Nanobody variants against a Streptomycetaceae PaaI family thioesterase

Target, a PaaI family thioesterase from Streptomycetaceae: MSEVHVPSTHTATLEWRDQGPLFATQADATGLTYLRGLISGDIVAPPVAQVLGIAVVKADPGTVQFTMPVKNFFTNHLGLLAGGILSTLIDSALGCAILSAIPEDKDIVTLDLNVDFLRPVREASGLITVDAEVVHIGRNRGLASCQVVDSEGRLCAVGKSSCLVRSKAPTAPSPAATAASR

Starting nanobody, numbered sequentially along the chain: EVQLVESGGGLVQAGGSLRLFCAASGFTFSSYWMAWLRQAPGKRREWVAYITNNGITDYADSVRDRFTISRDNAKNTVSLQMNSLKPEDTAIYFCAAISLEDARRVYTEEGYSHWGQGTQVTVSS

A model of the two together, with the target as the first chain:
Amino acid sequence: MSEVHVPSTHTATLEWRDQGPLFATQADATGLTYLRGLISGDIVAPPVAQVLGIAVVKADPGTVQFTMPVKNFFTNHLGLLAGGILSTLIDSALGCAILSAIPEDKDIVTLDLNVDFLRPVREASGLITVDAEVVHIGRNRGLASCQVVDSEGRLCAVGKSSCLVRSKAPTAPSPAATAASR
Amino acid sequence: EVQLVESGGGLVQAGGSLRLFCAASGFTFSSYWMAWLRQAPGKRREWVAYITNNGITDYADSVRDRFTISRDNAKNTVSLQMNSLKPEDTAIYFCAAISLEDARRVYTEEGYSHWGQGTQVTVSS
Repeated sequence: MSEVHVPSTHTATLEWRDQGPLFATQADATGLTYLRGLISGDIVAPPVAQVLGIAVVKADPGTVQFTMPVKNFFTNHLGLLAGGILSTLIDSALGCAILSAIPEDKDIVTLDLNVDFLRPVREASGLITVDAEVVHIGRNRGLASCQVVDSEGRLCAVGKSSCLVRSKAPTAPSPAATAASR
Repeated sequence: EVQLVESGGGLVQAGGSLRLFCAASGFTFSSYWMAWLRQAPGKRREWVAYITNNGITDYADSVRDRFTISRDNAKNTVSLQMNSLKPEDTAIYFCAAISLEDARRVYTEEGYSHWGQGTQVTVSS
């Protein structure tokens, strides 16, 4: 009798907690206090961080350190960590580096992201680490750069990003209840 | 004095479930990532799962979607729900703690500073 080829099937369940009030609507929170709350566990991480396993392990003014595992379902057609998933980690770290150094009444919006992939990343690379730092903070712009290393300290990627620095959004009223002025 | 005390181990038939518990004391629980590692007879101790202080988790491929790690920072406890158990899951299971400073070493036993004494899990075929 002929053998039946049965493909291997893997399953992953995605769960995340609601993150609660968005940072952008919290007038009295600094980016640094937000990041330290993520580290302590007092603040719930964004859903993308929860799903990808992105964790903040260090935050100081103008510098942050983030980690991410390489899960077996993060791979591309070569069996390597997909560049877009790695770029999500890099984008988070670069934005948060800027966020850690701006005043409490400000927030950020990413303007660009550039990533150079220098070494393939695979499950054997272990827990990958991004160290990001501010290069420049101006009135309306922040610029940050980062390095990504594997568990052995080998350089896997470098990145840079600029962000718009702007006033936090006010708490928005319900659109259905808005009078029309303002 | 630092203590990690595991409980909930035992004998179970293949396909069954167990829930392990770990009670922590003597250190600032909320400042550590918590993990379960296991040691099968004749093998090295291997990482099974970790959970960050913020509740972000990861699992070894051999247990993904069958095991669930959770923590309760108010009670200083960690648990491991183990479903669909296989004879290959037979091992001594250890609760362990790793500091944020050492977190990049989470997959190796050398990164962990606090250890429980272990609880035996035996899965019969």

Nothing was measured at the bench; all structures and effects on binding were computed predictions.

Round 1 made the swap S30N in CDR1, which was predicted to boost binding. Both serine and the longer asparagine only grazed target Ser40, while binder Asn53 lost its hydrogen bond to the backbone of target Ile39. These contacts did not explain the gain. The variant became the working design.

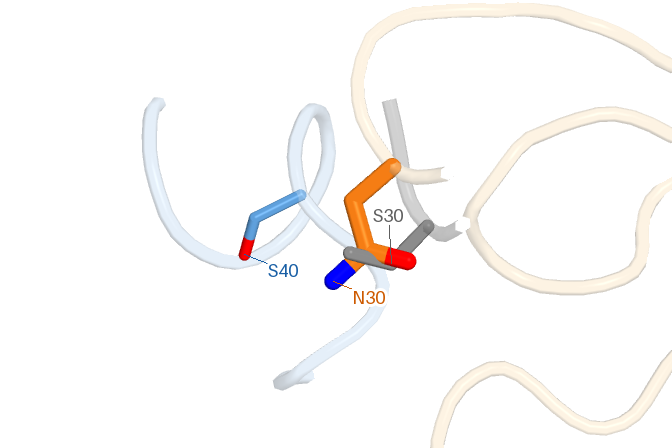
S30N beside target Ser40, with the old side chain in gray, the new one in orange and the target in blue. Here and below, any dashes link polar atoms that lie close in one sampled model; a bond that most other predictions lack is treated as absent in the text.

Round 2 tried W33H/N54Y/I56S, giving what was expected to be a far weaker binder. Binder Trp33 had rested against target Ala55, Val57 and Leu127, Asn54 had hydrogen-bonded to target Arg17 and Leu38, and Ile56 had lain against target Gln50, Gly53 and Ala55. The variant could not be placed reliably on the target. Making two hydrophobic side chains smaller and more polar plausibly contributed, though no single swap could be blamed. None was kept.

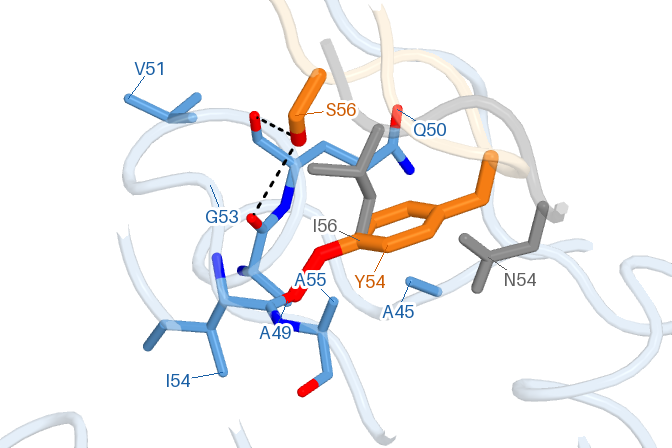
N54Y and I56S near target Ala45, Ala49, Gln50, Gly53 and Ala55.

In round 3, T52V/A103V was predicted to boost binding greatly. In CDR2, Val52 packed against target Ala55, which threonine had only brushed. In CDR3, Val103 settled onto target Leu127, which alanine had scarcely reached. Binder Asn54 lost its packing with target Gly41. Trading a hydroxyl for a methyl and enlarging an alanine probably improved the fit to this nonpolar patch, but their shares could not be separated. Both swaps joined the working design.

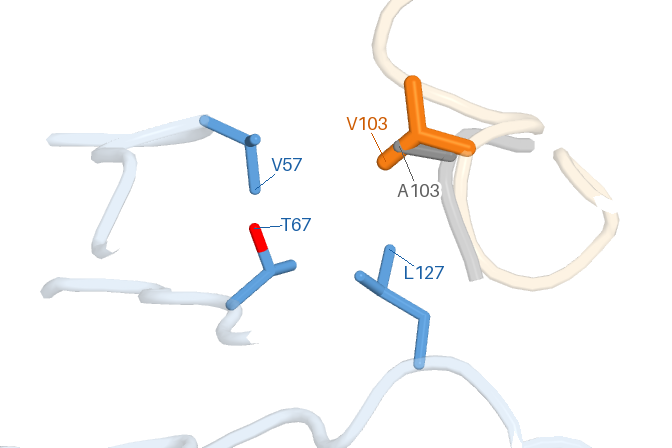
A103V with target Val57, Thr67 and Leu127.

Round 4 tested V106F in CDR3, and the result was expected to be a much weaker binder. Valine had sat against target Leu127, whereas the phenylalanine variant yielded no dependable complex. The ring may have been too bulky for a space that suited a compact branched side chain. Val106 stayed.

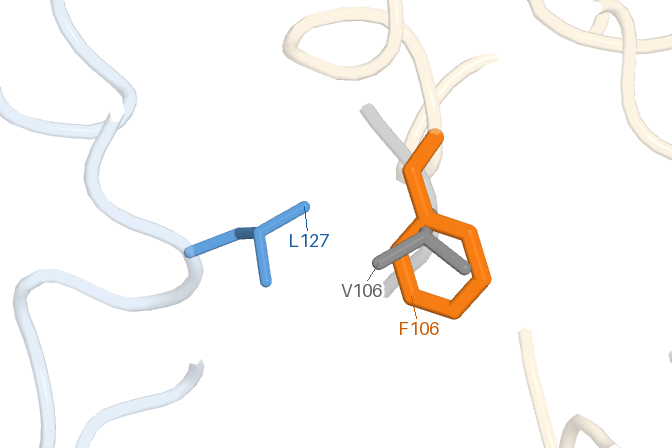
V106F next to target Leu127.

L100W, the CDR3 swap of round 5, was predicted to diminish binding sharply. Leucine had made only glancing contact with target Ile39 and Val57, and with tryptophan the binding mode became uncertain. A loose contact apparently did not mean there was room for a large rigid ring. The working design kept Leu100.

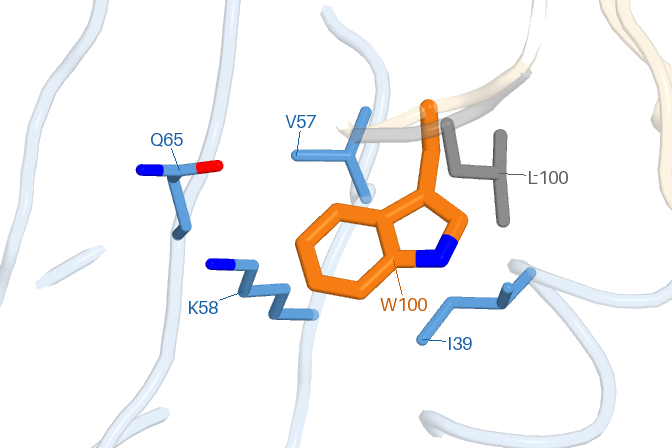
L100W laid onto the earlier design's pose, near target Ile39, Val57, Lys58 and Gln65.

Round 6 made W33L in CDR1, producing what was expected to be a far weaker binder. The tryptophan had spanned target Ala55, Val57 and Leu127, and no trustworthy placement emerged without it. Since leucine is also hydrophobic, this lone swap suggested that the breadth of the indole mattered, in keeping with the histidine variant of round 2. Trp33 was retained.

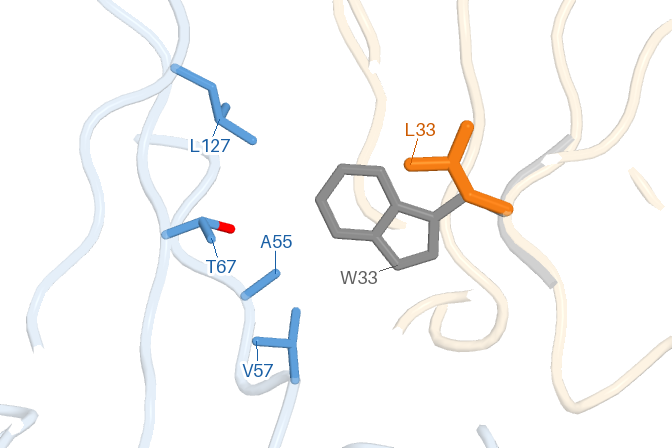
W33L overlaid on the earlier design's pose, with target Ala55, Val57, Thr67 and Leu127.

Round 7 combined Y50L/N53L/I56V in CDR2 and was predicted to diminish binding severely. Binder Tyr50 had skimmed target Pro69 and Leu127, Asn53 had leaned on target Ile39, and Ile56 had met target Gln50 and Gly53. The new complex was too uncertain for its contacts to be read, so the cause remained unresolved. All three swaps were dropped.

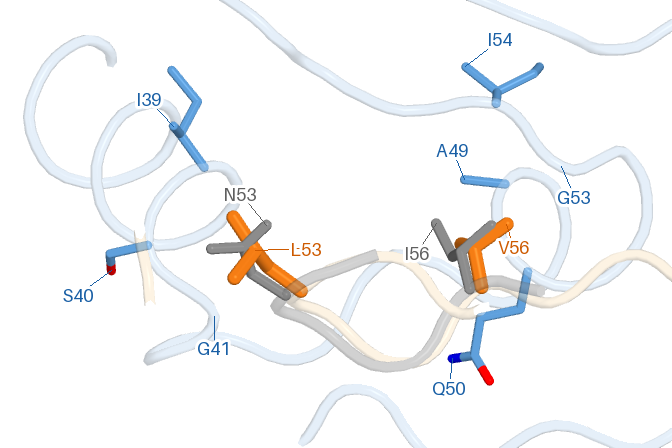
I56V and N53L with target Ile39, Ser40, Gln50 and Gly53.

With N54Y/V103L in round 8, the nanobody was expected to be a much weaker binder. Its Asn54 had hydrogen-bonded to the backbone of target Leu38, and its Val103 had pressed against target Leu127. The variant had no well-defined position on the target. Both replacements were larger, so crowding at either site was possible, as was loss of the hydrogen bond. The working design was unchanged.

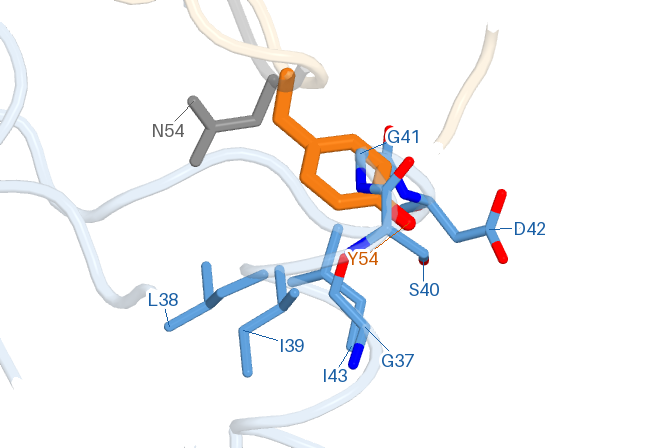
N54Y laid onto the earlier design's pose, near target Leu38, Ile39, Gly41 and Ile43.

Round 9 introduced L100V/Y107S in CDR3, a pair predicted to diminish binding greatly. Binder Tyr107 had covered Gly126 and Leu127 in a target loop, while Leu100 had only just reached target Ile39 and Val57. No reliable complex was obtained. Removing the aromatic ring seemed the likelier cause, although the pairing left that unproven. Neither swap was carried forward.

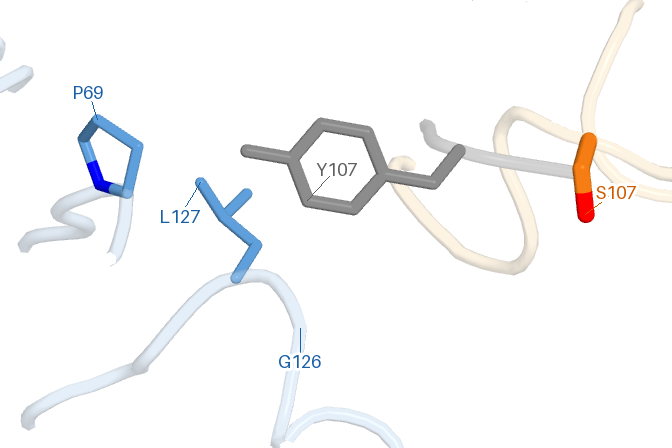
Y107S overlaid on the earlier design's pose, with target Pro69, Gly126 and Leu127.

The I56L variant of round 10 was expected to be a weaker binder. Leucine kept this CDR2 position's contacts with target Gln50 and Gly53 and added target Ala55, so lost packing did not account for the result. Isoleucine branches nearer the backbone and may have held a better-fitting shape. It stayed in the working design.

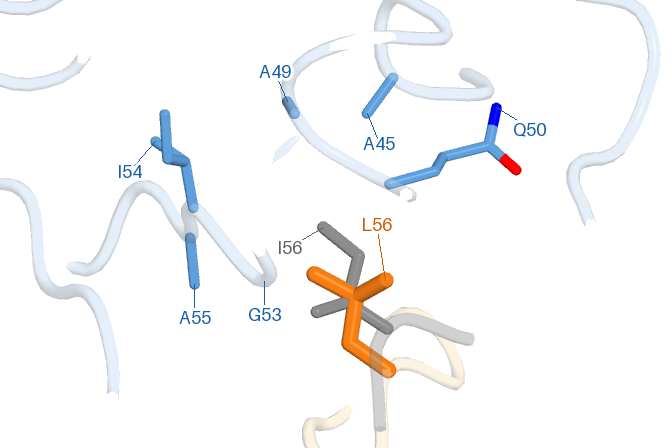
I56L among target Ala49, Gln50, Gly53 and Ala55.

Round 11 applied V52T/N53P/S113D, which was predicted to diminish binding sharply. Binder Thr52 only grazed target Ala55, where valine had packed, and Pro53 exchanged asparagine's packing with target Ile39 for faint contacts with target Ile39, Ser40 and Gly41. CDR3 position 113 made no lasting contact in either form. Binder Trp33 also came off target Val57, and binder Val106 off target Leu127. A general loosening of the hydrophobic patch was a reasonable reading, and the set was discarded.

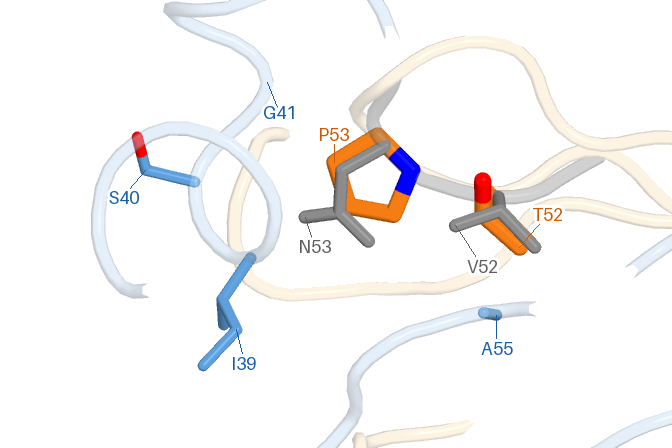
N53P and V52T with target Ile39, Ser40, Gly41 and Ala55.

Round 12 brought S31R/N53P/T108R, and this variant was expected to be a stronger binder. In CDR3, Arg108 formed a salt bridge with target Glu152, where threonine had made no steady contact. Binder position 53 shifted its packing from target Ile39 to Ser40, while position 31 had no consistent partner before or after. The new charge pair was the most evident explanation, though it was not isolated. Proline at 53, also present in round 11, was at least tolerable in this company. All three swaps entered the working design.

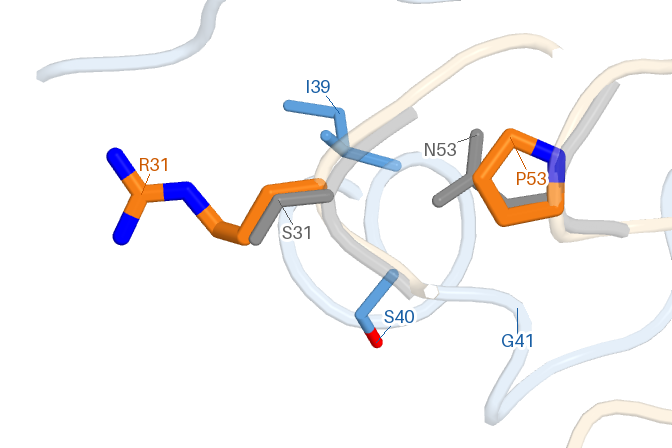
N53P and S31R with target Ile39, Ser40 and Gly41.

In round 13, N54S/I56V was predicted to diminish binding severely. Binder Asn54 had hydrogen-bonded through its own backbone to target Arg17 and had also bonded to the backbone of target Leu38. Binder Ile56 had rested on target Ala49 and Gly53. The variant could not be positioned with confidence, perhaps because the shorter side chains no longer reached their partners. Both swaps were set aside.

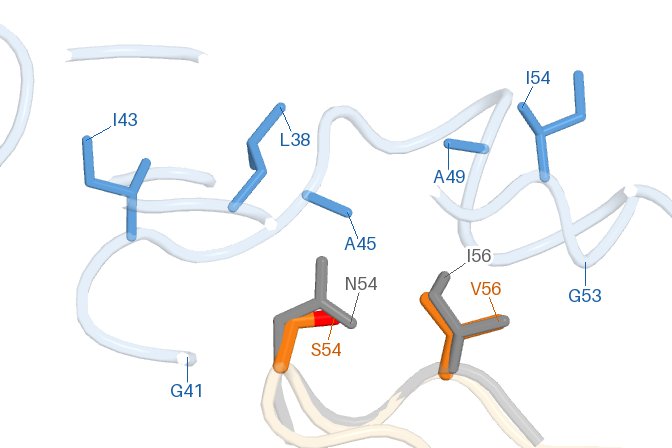
I56V and N54S laid onto the earlier design's pose, near target Leu38, Ile43, Ala49 and Gly53.

D58N/E110D, in round 14, was predicted to leave binding about the same. In CDR2, Asn58 lay against target Pro69 just as aspartate had, suggesting that this contact did not depend on charge. CDR3 position 110 had no stable target contact with either acid. The working design stayed as it was.

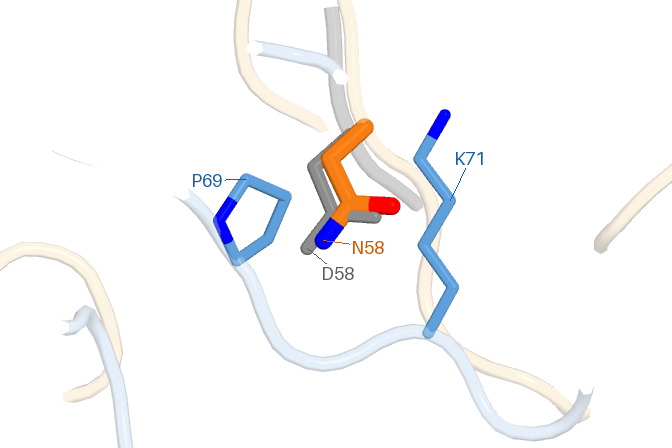
D58N beside target Pro69 and Lys71.

Round 15 made R104Q in CDR3, giving what was expected to be a weaker binder. Arginine had lain against target Ser151 and hydrogen-bonded to its backbone; glutamine bonded to target Thr129 instead. Binder Asp65 gained a hydrogen bond to target Thr13, but binder Trp33, Val103 and Arg108 lost their contacts with target Val57, Leu127 and Glu152, respectively. The long arginine may therefore have helped seat the surrounding interface, and it was kept.

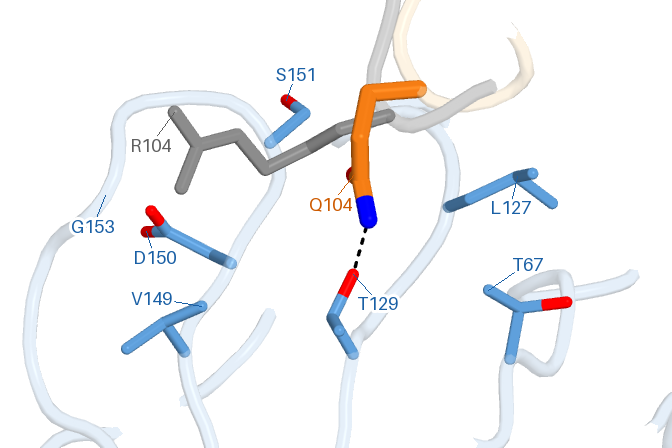
R104Q with target Leu127, Thr129, Asp150 and Ser151.

Round 16 paired N54H/R108L and was predicted to diminish binding greatly. Binder His54 kept the bond to the target's Leu38 backbone, lost the one to Arg17, gained one to the Val56 backbone, and packed against target Leu38, Ala55 and Val56. Binder Asn30 added a bond to the target's Ser40 backbone, and binder Ile56 reached target Ile54 and Ala55. However, Leu108 could not form the salt bridge with target Glu152, and binder Val103 left target Leu127. The gains in CDR1 and CDR2 apparently did not offset the losses, so the pair was dropped.

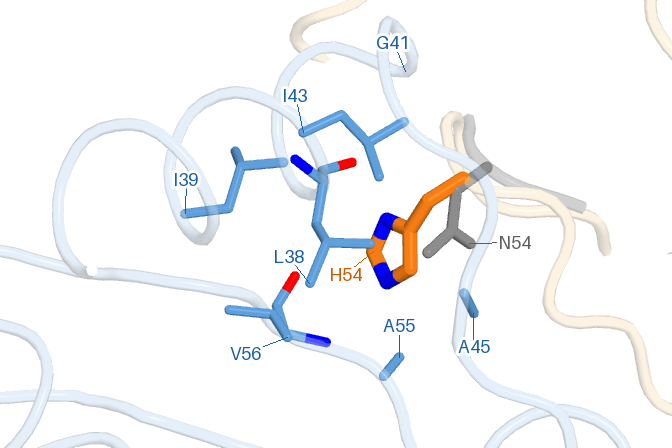
N54H among target Leu38, Ile39, Ala55 and Val56.

The round 17 variant, N54S/Y107F, was expected to be a far weaker binder. Binder Asn54 had bonded to target Arg17 and Leu38, and binder Tyr107 had lain over target Gly126 and Leu127. No dependable arrangement emerged after the swaps. Phenylalanine preserved the ring, and Ser54 had also featured in round 13, which pointed toward the serine without excluding a role for the tyrosine hydroxyl. Neither was adopted.

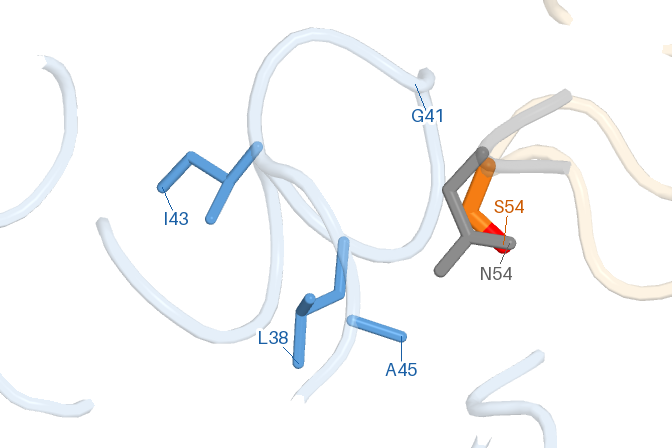
N54S overlaid on the earlier design's pose, with target Leu38, Gly41, Ile43 and Ala45.

Round 18 tested G55Y/D58F/L100Q, which was predicted to diminish binding. Binder Tyr55 met target Arg17, where glycine had no steady partner, and Phe58 added target Lys71 to the Pro69 contact. Binder Gln100 replaced leucine's light contacts with a hydrogen bond to the target's Ile39 backbone. Binder Asn30 and Arg64 gained bonds to the backbones of target Ser40 and Thr11, respectively, while Pro53 came off target Ser40 and Arg64 off target Phe73. With so much gained, the contacts did not readily explain the decline. The swaps were not kept.

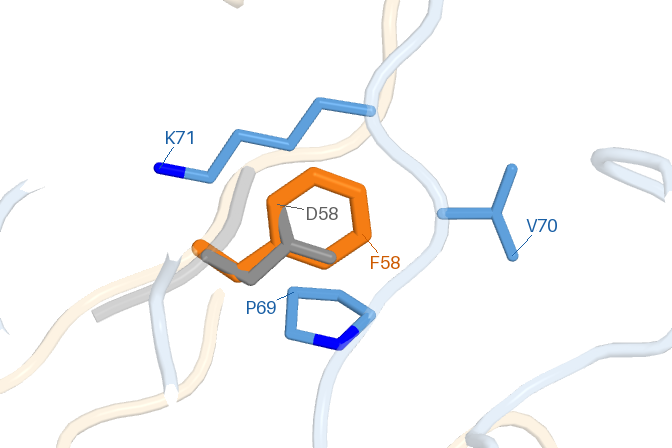
D58F beside target Pro69, Val70 and Lys71.

The best design overall was the working design from round 12, carrying S30N/S31R/T52V/N53P/A103V/T108R. It was expected to be a far stronger binder than the starting nanobody, and its interface was modelled with confidence.

Final sequence: EVQLVESGGGLVQAGGSLRLFCAASGFTFNRYWMAWLRQAPGKRREWVAYIVPNGITDYADSVRDRFTISRDNAKNTVSLQMNSLKPEDTAIYFCAAISLEDVRRVYREEGYSHWGQGTQVTVSS

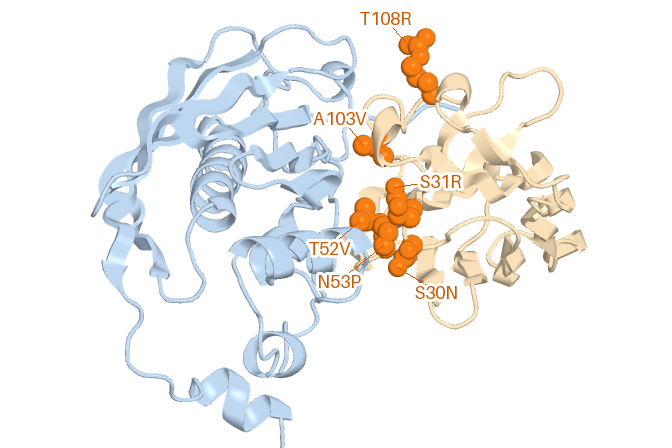
The whole final complex, with the target in pale blue, the binder in pale orange and the side chains that differ from the start as orange spheres.

Taken together, the predictions favored close hydrophobic cover of the target patch formed by strand residues Ala55 and Val57 and loop residue Leu127. On the binder, that meant a broad tryptophan at 33, compact valines at 52, 103 and 106, and tyrosine at 107. Single swaps supported Trp33 and Val106 directly, while the others rested on combined changes.

Around that patch, the predictions favored binder isoleucine at 56 against target Ala49 and Gly53, and asparagine at 54 bonding to the target's Leu38 backbone. Every variant lacking Asn54 was predicted to bind far more weakly, though each carried another swap. Long, positively charged arginines at binder positions 104 and 108 suited the target loop bearing Ser151 and Glu152. Binder position 58 appeared to accept either aspartate or asparagine against target Pro69.

The changes to avoid, on these predictions, were shrinking binder Trp33, placing large aromatics at 100 or 106, shortening Arg104, and replacing Asn54 or Ile56, the latter even with its isomer leucine. New contacts elsewhere did not reliably help; the favored designs matched side-chain size to the hydrophobic patch and preserved the polar anchors beside it.